The target is a glycosyltransferase family 61 protein from Kiloniella.

Target sequence: MKPDKIQRTSLTEAIIVRRDYPRNIKSDDKHLFKNAIEQTVPGSDLLTIDDAVILGNGWVWSDANVVREAFNPHRQPDARKKRLKGRLRLFLSNLQRQQSSEGLWISDVWSYNYYHWLTDTIPRLYLARKNGVTAQLYLSKICINPKFIPISLELLGENKPKYIKHDLASIRFEKLFLPTYAGDVGNNHSPTIRAVAEKFRQPWAKTTPPKRRVYISRKMAPNRLVANEDEILPILNKFNVEPVCFEKLSFTEQIELAASCELIIAPHGAGLTNIMFMPEGGNVIEFHPSNVEINQCYFNLSHSMRHSYQYLIADSIDNKSNMTLNPATVEQCLATALGHS

Starting minibinder sequence: GLPRFFSFLPRFEALLDADGPEHREAKRRIKKFIRKLQAFEGDEDAGENEEFKRYRRELAAEIIRLLSEGDEDTSGAEADLELLIEVLDAAV

Co-folded model of the target and the binder:
Amino acid sequence: MKPDKIQRTSLTEAIIVRRDYPRNIKSDDKHLFKNAIEQTVPGSDLLTIDDAVILGNGWVWSDANVVREAFNPHRQPDARKKRLKGRLRLFLSNLQRQQSSEGLWISDVWSYNYYHWLTDTIPRLYLARKNGVTAQLYLSKICINPKFIPISLELLGENKPKYIKHDLASIRFEKLFLPTYAGDVGNNHSPTIRAVAEKFRQPWAKTTPPKRRVYISRKMAPNRLVANEDEILPILNKFNVEPVCFEKLSFTEQIELAASCELIIAPHGAGLTNIMFMPEGGNVIEFHPSNVEINQCYFNLSHSMRHSYQYLIADSIDNKSNMTLNPATVEQCLATALGHS
Amino acid sequence: GLPRFFSFLPRFEALLDADGPEHREAKRRIKKFIRKLQAFEGDEDAGENEEFKRYRRELAAEIIRLLSEGDEDTSGAEADLELLIEVLDAAV
């Protein structure tokens, strides 16, 4: 019997998450959140893989077999459709393959995205390092360009990641460390994401209570715009809610702003990831366009970070999910969040 | 060197043939350049021959075209081509 090249040890255990419905839940809308009220959320394991090969496209091979844990749970490879191309890439990559003793691999096909980087990829790094993995961090080529990636890594003490810059480039590792997802896409492992958020927030921690109230404007975004934003601005001003375009802020400026906030209100979008940096007990108000199925990821993140959550279903006006908001309904959500009657 | 390069060609062709009939035109074009390169086997100076160099570059281009076929994101194809050319040149 051949020795198993893949060993698995626990980094953190699965948990049962119990959530309250949104604070403003309507009876007719309970079905939109029902599946999230009680869930088992998986923990994370560390895979230790002897004699592994990584290609720049993010495929991890153990001998002739793909390591499925390296892939996003929602983007698993279809072995039948990619059999030839995968084998050709592995074969071609062997012509001039780099060698390394140890490596740490944490990324997948969505790791370029602000939400997925912070809530899926970074937690894997955090858990591996916390559990004594000191191996050199390697990242796929898709992690090269987003400006928040090197900044976030530097804040965590990861100053020298190595990138695999080409899809045909490969590295053979005598030993590869591969932490699995903690939780699932859009459904965070609450103790882990809270610990990650605390490490990022710590340099901006204050003893005074957070007082800022922020509306995340998507004015500069390609979709999910609020078409009647000008009608909403007077209501925001009434409650001292500042409109902000997060695209104009660096990563550290976004952390600093969110760490000072008691309320964040926004259309569904990556800017809402920043609620993870808002101090516990904050208020989140999310606008969902009516033409698409509710994405619960910020409801789930709000609960993990112990925020109060309210939702609005906004009438969509096109296939880009641009929307209009009822000003009276927005005012009611703000009054509820801030204790006004 | 040249012996390593010439040992690569039939192994790569075997992988293409094992996949069955899909990508028939691309496989035909790749095999065309494999045969043109194989005609230089035994020539110690093949690596300096301009036709040999040209066929290597054309082989690399056809391989990348095959790998990129049907992909939604082909932004990396030019960089992959440059790498493959460099790797094939180094094998010589």
């Amino acid at each position: 019997m051949k020795p198993d090249k893949i060993q698995r040890t626990s980094l953190t255990e699965a948990i049962i998450v119990r959530r309250d419905y949104p604070r403003n839940i309507k009876s007719d809308d309970k079905h939109l959140f029902k599946n999230a009220i009680e869930q088992t959320v998986p923990g994370s394991d560390l895979l230790t893989i002897d004699d592994a090969v990584i290609l720049g496209n993010g495929w991890v091979w153990s001998d002739a077999n793909v390591v499925r844990e390296a892939f996003n749970p929602h983007r698993q490879p279809d072995a039948r459709k990619k059999r030839l191309k995968g084998r050709l890439r592995l074969f071609l990559s062997n012509l001039q393959r780099q060698q390394s003793s140890e490596g740490l691999w944490i990324s997948d096909v969505w790791s370029y995205n602000y939400y997925h980087w912070l809530t899926d990829t970074i937690p894997r790094l955090y858990l591996a390092r916390k559990n004594g993995v000191t191996a050199q961090l390697y990242l796929s080529k898709i992690c090269i360009n987003p400006k928040f990636i090197p900044i976030s890594l530097e804040l965590l003490g990861e100053n020298k990641p190595k990138y695999i810059k080409h899809d045909l480039a490969s590295i053979r590792f005598e030993k590869l460390f591969l932490p699995t997802y903690a939780g699932d896409v859009g459904n965070n492992h609450s103790p882990t994401i809270r610990a990650v958020a605390e490490k990022f927030r710590q340099p901006w921690a204050k003893t005074t209570p957070p007082k800022r109230r922020v509306y995340i404007s998507r004015k500069m975004a390609p979709n999910r715009l609020v078409a009647n934003e000008d009608e909403i601005l007077p209501i925001l001003n009434k409650f001292n809610v500042e409109p902000v375009c997060f695209e104009k802020l660096s990563f550290t400026e976004q952390i600093e702003l969110a760490a000072s906030c008691e309320l964040i209100i926004a259309p569904h979008g990556a800017g809402l990831t920043n609620i993870m940096f808002m101090p516990e007990g904050g208020n989140v108000i999310e606008f969902h366009p009516s033409n698409v199925e509710i994405n619960q990821c910020y409801f789930n993140l709000s609960h993990s970070m112990r925020h109060s959550y309210q939702y609005l279903i906004a009438d969509s006006i096109d296939n880009k999910s641009n929307m209009t908001l009822n000003p009276a309904t927005v005012e009611q959500c703000l009054a509820t969040a801030l204790g006004h009657s | 060197g040249l012996p390593r390069f010439f040992s690569f060609l039939p192994r790569f062709e075997a992988l293409l043939d094992a996949d069955g009939p899909e990508h028939r035109e691309a496989k035909r074009r790749i095999k065309k350049f494999i045969r043109k390169l194989q005609a230089f086997e035994g020539d110690e100076d093949a690596g300096e021959n301009e036709e040999f160099k040209r066929y290597r570059r054309e082989l690399a281009a056809e391989i990348i075209r095959l790998l990129s076929e049907g992909d939604e994101d082909t932004s990396g194809a030019e960089a992959d081509l440059e790498l493959l050319i460099e790797v094939l040149d180094a094998a010589v």

All structures and binding effects described here are computed predictions, not measurements.

## Mutant 1

Changing binder Phe12 to Leu and Asp71 to Glu is predicted to stabilize binding greatly relative to the starting design. In helix 1, Leu12 keeps target Phe91 but gives up Leu88 and Leu92, while binder Ile63 picks up Leu92. In the loop, Glu71 retains the salt bridge to target Lys85 and also reaches Lys82. The longer acid may suit these lysines better, although neither substitution is tested alone. This mutant becomes the reference.

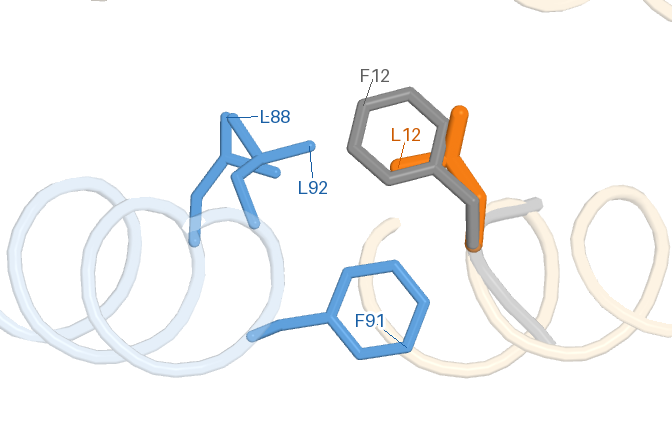
Binder Phe12 (gray) to Leu (orange), with target Leu88, Phe91 and Leu92 in blue. Each close-up shows one of several predicted models, with close polar atoms joined by dashes; some don't hold up in repeat predictions, and the text doesn't count them.

## Mutant 2

With binder Glu71 to Gln and Asp80 to Pro, predicted binding is impaired. Neutral Gln71 loses the salt bridges to target Lys82 and Lys85. Pro80 loses a hydrogen bond to the backbone of target Asp167 and contact with Leu168. Proline removes a like-charge pairing with Asp167, but may also distort helix 4. The reference is unchanged.

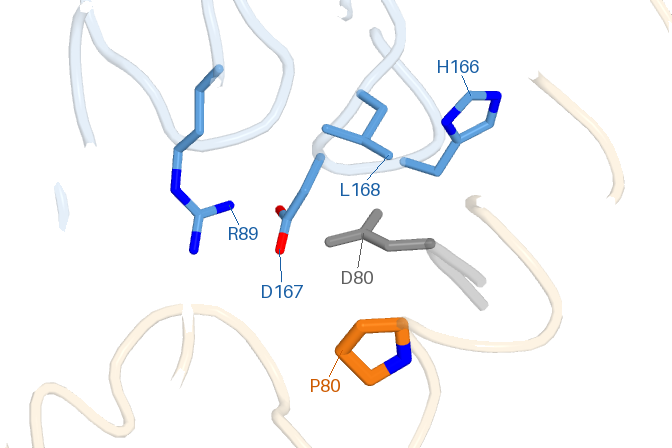
Binder Asp80 to Pro, with target Arg89, His166, Asp167 and Leu168.

## Mutant 3

When binder Lys27 changes to Gln and Ile64 to Arg, affinity is expected to decrease. Position 27, in helix 2, only grazes target Leu84 either way, while Arg64, in helix 3, loses a marginal contact with target Leu168. Binder Ile63 also leaves target Leu92, and binder Leu67 loses its backbone hydrogen bond to target Lys85, suggesting that helix 3 is disturbed. Neither substitution is kept.

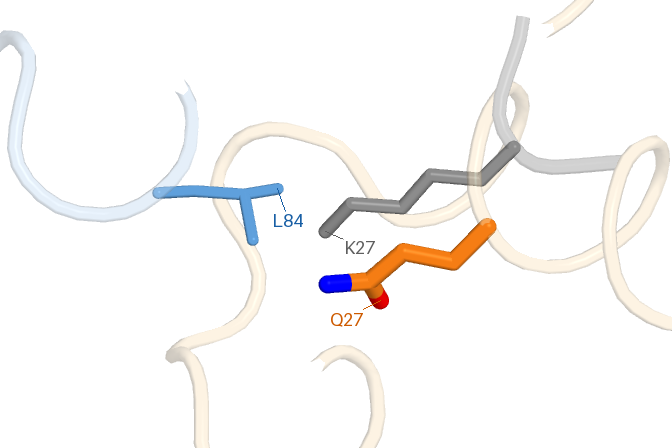
Binder Lys27 to Gln, with target Leu84.

## Mutant 4

The pairing of binder Lys27 to Leu and Leu67 to Gln is computed to be highly unfavorable. In the reference, Leu67 of helix 3 lies against target Lys85, Leu88 and Arg89, whereas Lys27 is peripheral. The mutant cannot be placed reliably on the target, so its contacts offer no explanation, and it is set aside.

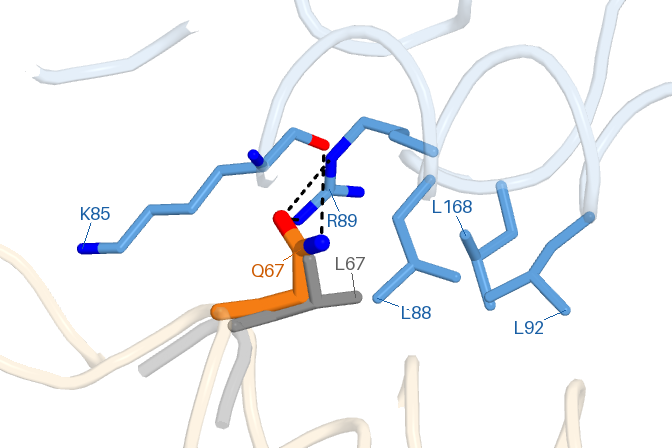
Binder Leu67 to Gln, with target Lys85, Leu88, Arg89, Leu92 and Leu168.

## Mutant 5

The binder substitutions Asp19 to Asn and Lys27 to Glu compromise predicted affinity. Loop residue Asn19 still rests on target Leu84 but lacks the aspartate's salt bridge to Arg83, and Glu27 stays at the margin. The backbone hydrogen bond from binder Leu67 to target Lys85 also disappears. These polar losses may contribute, and the reference stands.

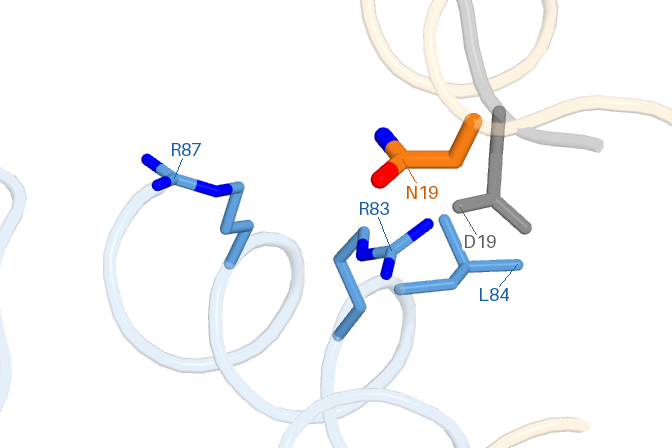
Binder Asp19 to Asn, with target Arg83, Leu84 and Arg87.

## Mutant 6

Binder Leu67 to Val, on its own, is modelled as strongly destabilizing for binding. Valine still meets target Leu88 and Arg89 but loses both the packing and the backbone hydrogen bond with Lys85. A shorter side chain that branches near the backbone probably reaches less far and suits the helix less well. Leu67 is retained.

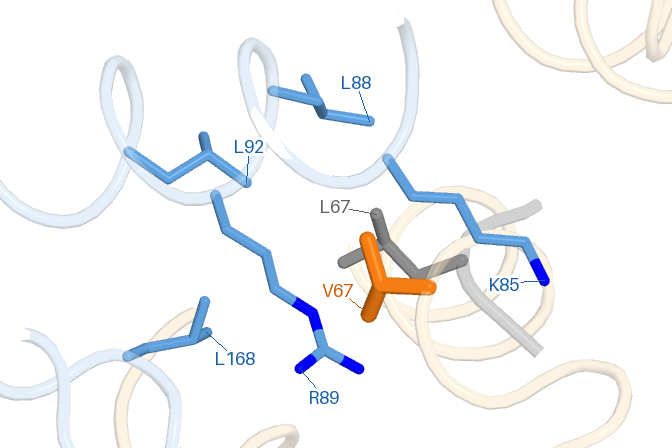
Binder Leu67 to Val, with target Lys85, Leu88, Arg89, Leu92 and Leu168.

## Mutant 7

With binder Lys27 to Glu and Glu69 to Gly, predicted binding is severely impaired. In the reference, loop residue Glu69 makes a backbone hydrogen bond to target Lys85. Glycine could loosen that loop, but the mutant yields no dependable model of the complex, and the effect of Glu27 cannot be separated. Both substitutions are dropped.

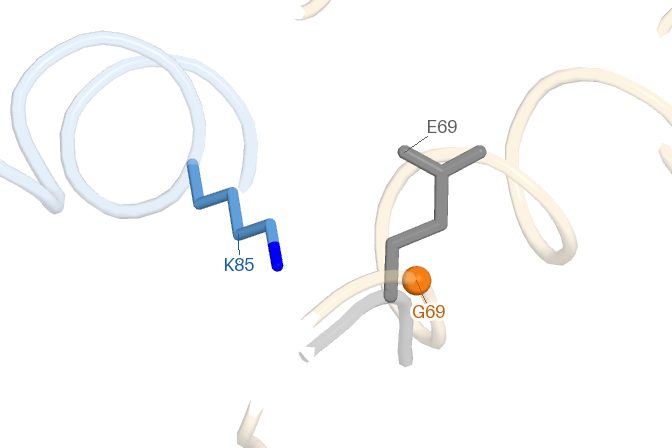
Binder Glu69 to Gly, with target Lys85.

## Mutant 8

When binder His23 changes to Gln and Glu71 to Leu, affinity is expected to fall sharply. Loop position 23 skims target Leu84 and Lys85 before and after. Leu71 cannot form the salt bridges to target Lys82 and Lys85, and binder Leu67 loses its backbone hydrogen bond to Lys85. As in mutant 2, removal of the acid is a plausible cause. The reference is unchanged.

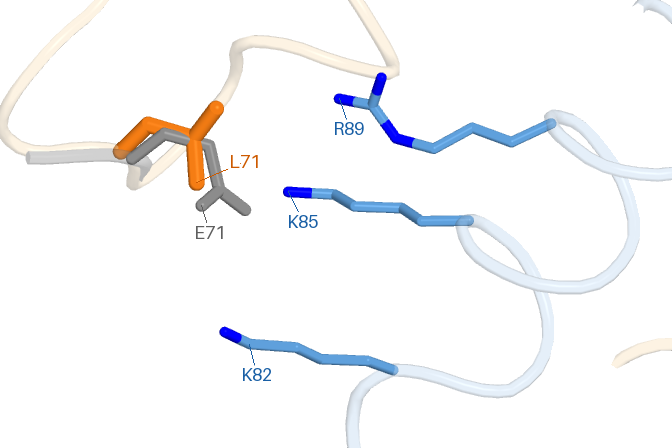
Binder Glu71 to Leu, with target Lys82, Lys85 and Arg89.

## Mutant 9

The combination of binder Phe8 to Trp and Leu83 to Tyr is computed to be favorable. Both residues keep their predecessors' partners: Trp8, in helix 1, covers target Phe91, Leu92 and Leu95, and Tyr83, in helix 4, lies against target His166, Leu168 and Ala169. Larger aromatic side chains may fill these surfaces more fully, though their individual shares are unknown. This mutant becomes the reference.

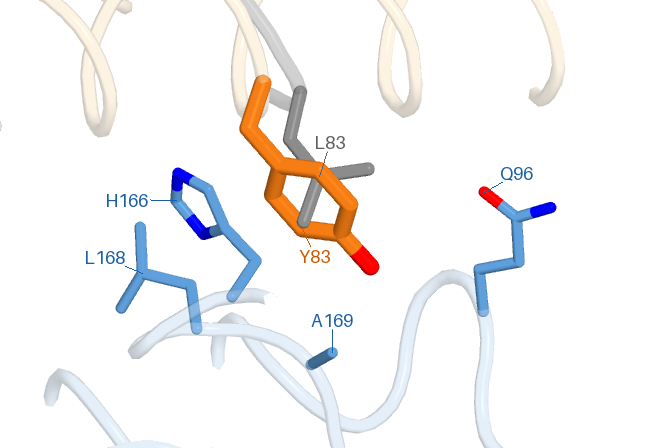
Binder Leu83 to Tyr, with target Gln96, His166, Leu168 and Ala169.

## Mutant 10

The binder substitutions Leu15 to Arg and Glu71 to Tyr greatly compromise predicted affinity. In the reference, Leu15 of helix 1 contacts target Arg87, Leu88 and Phe91, and Glu71 pairs with target Lys85. The mutant's binding geometry is uncertain, so repulsion from Arg87 and loss of the salt bridge are only possible explanations. Neither substitution is kept.

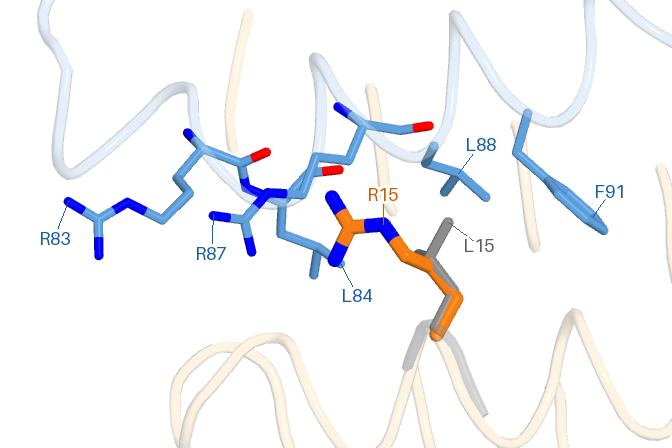
Binder Leu15 to Arg, overlaid on the reference pose, with target Arg83, Leu84, Arg87, Leu88 and Phe91.

## Mutant 11

Changing binder Asp19 to Glu and Leu67 to Tyr is predicted to destabilize binding. Glu19 keeps target Leu84 and adds salt bridges to Arg83 and Arg87. Tyr67 preserves the leucine's contacts, reaches target Leu92 and hydrogen-bonds to the backbone of Arg89. These gains do not explain the decline, and the reference stands.

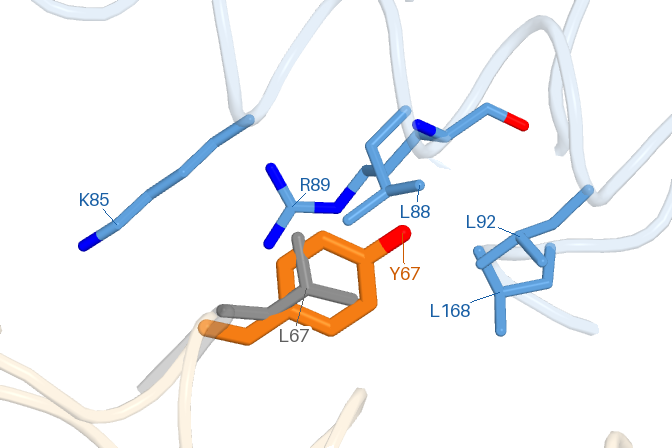
Binder Leu67 to Tyr, with target Lys85, Leu88, Arg89, Leu92 and Leu168.

## Mutant 12

With binder Leu66 to Glu alone, predicted binding is impaired. The leucine, in helix 3, sits against target Leu84, whereas glutamate merely brushes Leu84 and Lys85 and forms no salt bridge. Hydrophobic contact appears more useful here than a negative charge, despite the nearby lysine. Leu66 is retained.

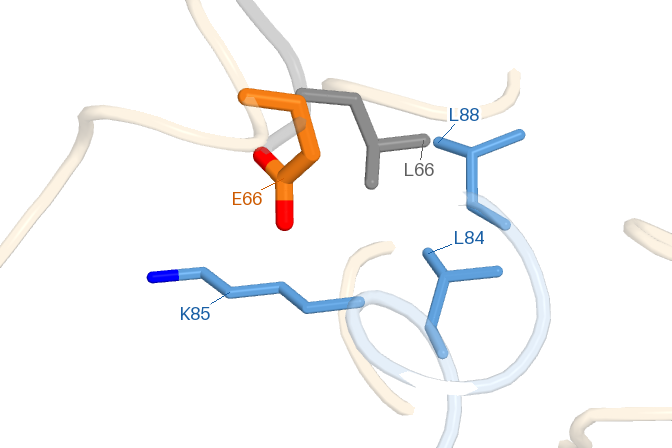
Binder Leu66 to Glu, with target Leu84, Lys85 and Leu88.

## Mutant 13

When binder Arg4 changes to Met and Leu16 to Val, affinity is expected to stay about the same. Met4 loses the arginine's faint contact with target Asn94 and Leu95, and position 16 continues to graze target Leu84. Both helix 1 positions seem to contribute little. The reference is unchanged.

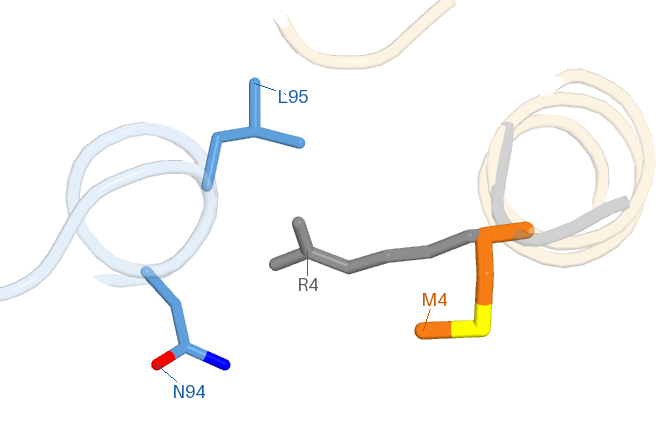
Binder Arg4 to Met, with target Asn94 and Leu95.

## Mutant 14

The pairing of binder Leu67 to Asp and Ala79 to Ile is computed to be highly unfavorable. Asp67 gains a salt bridge to target Arg89 but loses Leu88 and the backbone hydrogen bond to Lys85. In helix 4, Ile79 meets target Arg89 and Leu168, where alanine only skimmed His166. The binder shifts, and its Glu69 also loses the hydrogen bond to target Lys85. The new contacts apparently fail to compensate, and both substitutions are dropped.

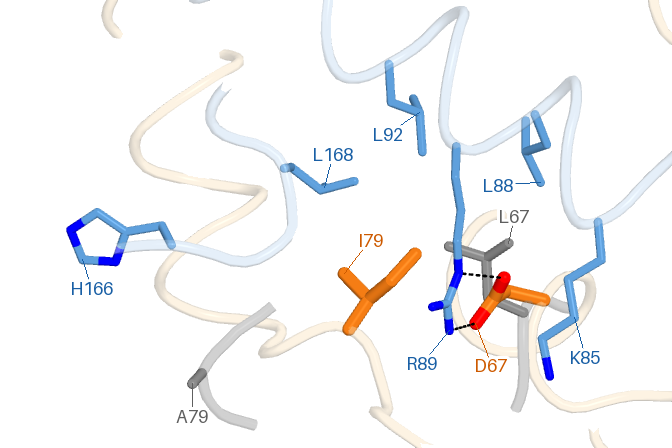
Binder Leu67 to Asp and Ala79 to Ile, with target Lys85, Leu88, Arg89, Leu92, His166 and Leu168.

## Mutant 15

The binder substitutions Leu15 to Gln and Leu67 to Gln largely spare predicted affinity. Gln15 keeps target Phe91 but loses Arg87 and Leu88. Gln67 also leaves Leu88, yet holds the backbone hydrogen bond to target Lys85 and adds hydrogen bonds to Arg89 and the Lys85 backbone, which may offset the lost packing. Gln67 is thus tolerated here, in contrast to mutant 4, which has a different background and accompanying substitution. The reference stands.

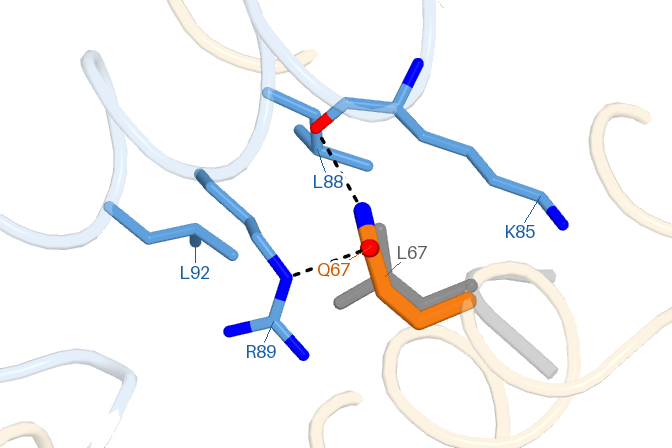
Binder Leu67 to Gln, with target Lys85, Leu88, Arg89 and Leu92.

## Mutant 16

Binder Arg4 to Ile is modelled as roughly neutral for binding. Like methionine, isoleucine makes no lasting contact where arginine grazed target Asn94 and Leu95, supporting the view that this position is peripheral. The substitution is not carried forward.

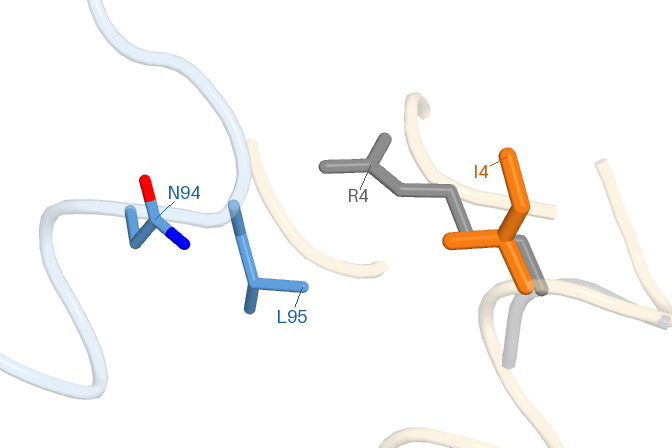
Binder Arg4 to Ile, with target Asn94 and Leu95.

## Mutant 17

With binder Ser68 to Tyr, predicted binding is improved. The serine, in helix 3, lightly touches target Lys85, and tyrosine extends that light contact to Arg89. The gain belongs to this single substitution, although such marginal contacts do not clearly explain it. Tyr68 is kept.

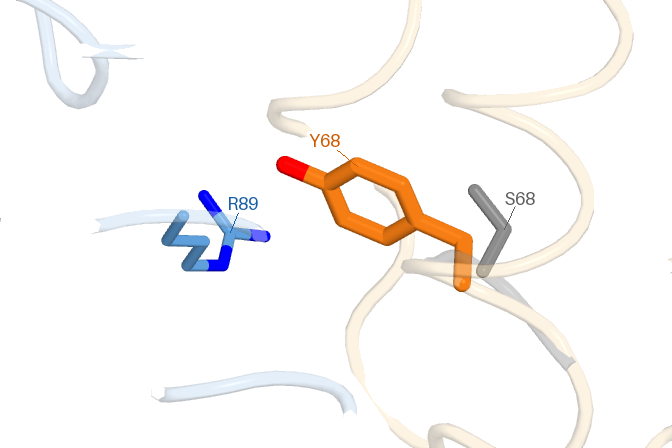
Binder Ser68 to Tyr, with target Arg89.

## Final design and target preferences

Mutant 17 is the best design overall and is predicted to bind far better than the start. It carries Phe8 to Trp, Phe12 to Leu, Ser68 to Tyr, Asp71 to Glu and Leu83 to Tyr.

Final sequence: GLPRFFSWLPRLEALLDADGPEHREAKRRIKKFIRKLQAFEGDEDAGENEEFKRYRRELAAEIIRLLYEGEEDTSGAEADLEYLIEVLDAAV

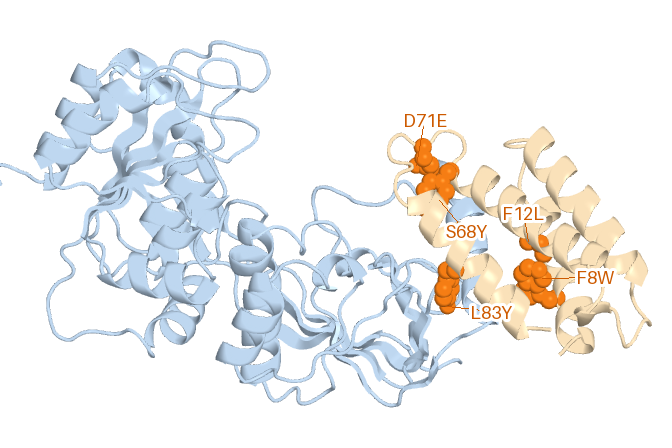
The final complex, with the target pale blue, the binder pale orange and side chains that differ from the start as orange spheres.

The predictions favor a binder that covers the hydrophobic face of the target helix. Binder Trp8, Leu12, Leu15, Ile63 and Leu66 together contact target Leu84, Leu88, Phe91, Leu92 and Leu95, with binder Val87 and Leu88 also meeting Leu95. Binder Tyr83 covers the target loop at His166, Leu168 and Ala169. Large aromatics at binder positions 8 and 83 are favored as a pair, and tyrosine at 68 on its own.

The predictions also favor close engagement of target Lys85, through backbone hydrogen bonds from binder positions 67 and 69 and an acid at 71. Every mutant lacking that acid fares worse, although each carries another substitution. Leucine is the best-supported residue at binder position 67, with glutamine tolerated in one context, while position 4 accepts varied side chains.

The clearest binder substitutions to avoid are valine at 67 and glutamate at 66. Aspartate or tyrosine at 67, arginine at 15 or 64, glycine at 69, proline at 80 and the tested replacements of Asp19 and Lys27 are also disfavored, but on the evidence of paired substitutions only.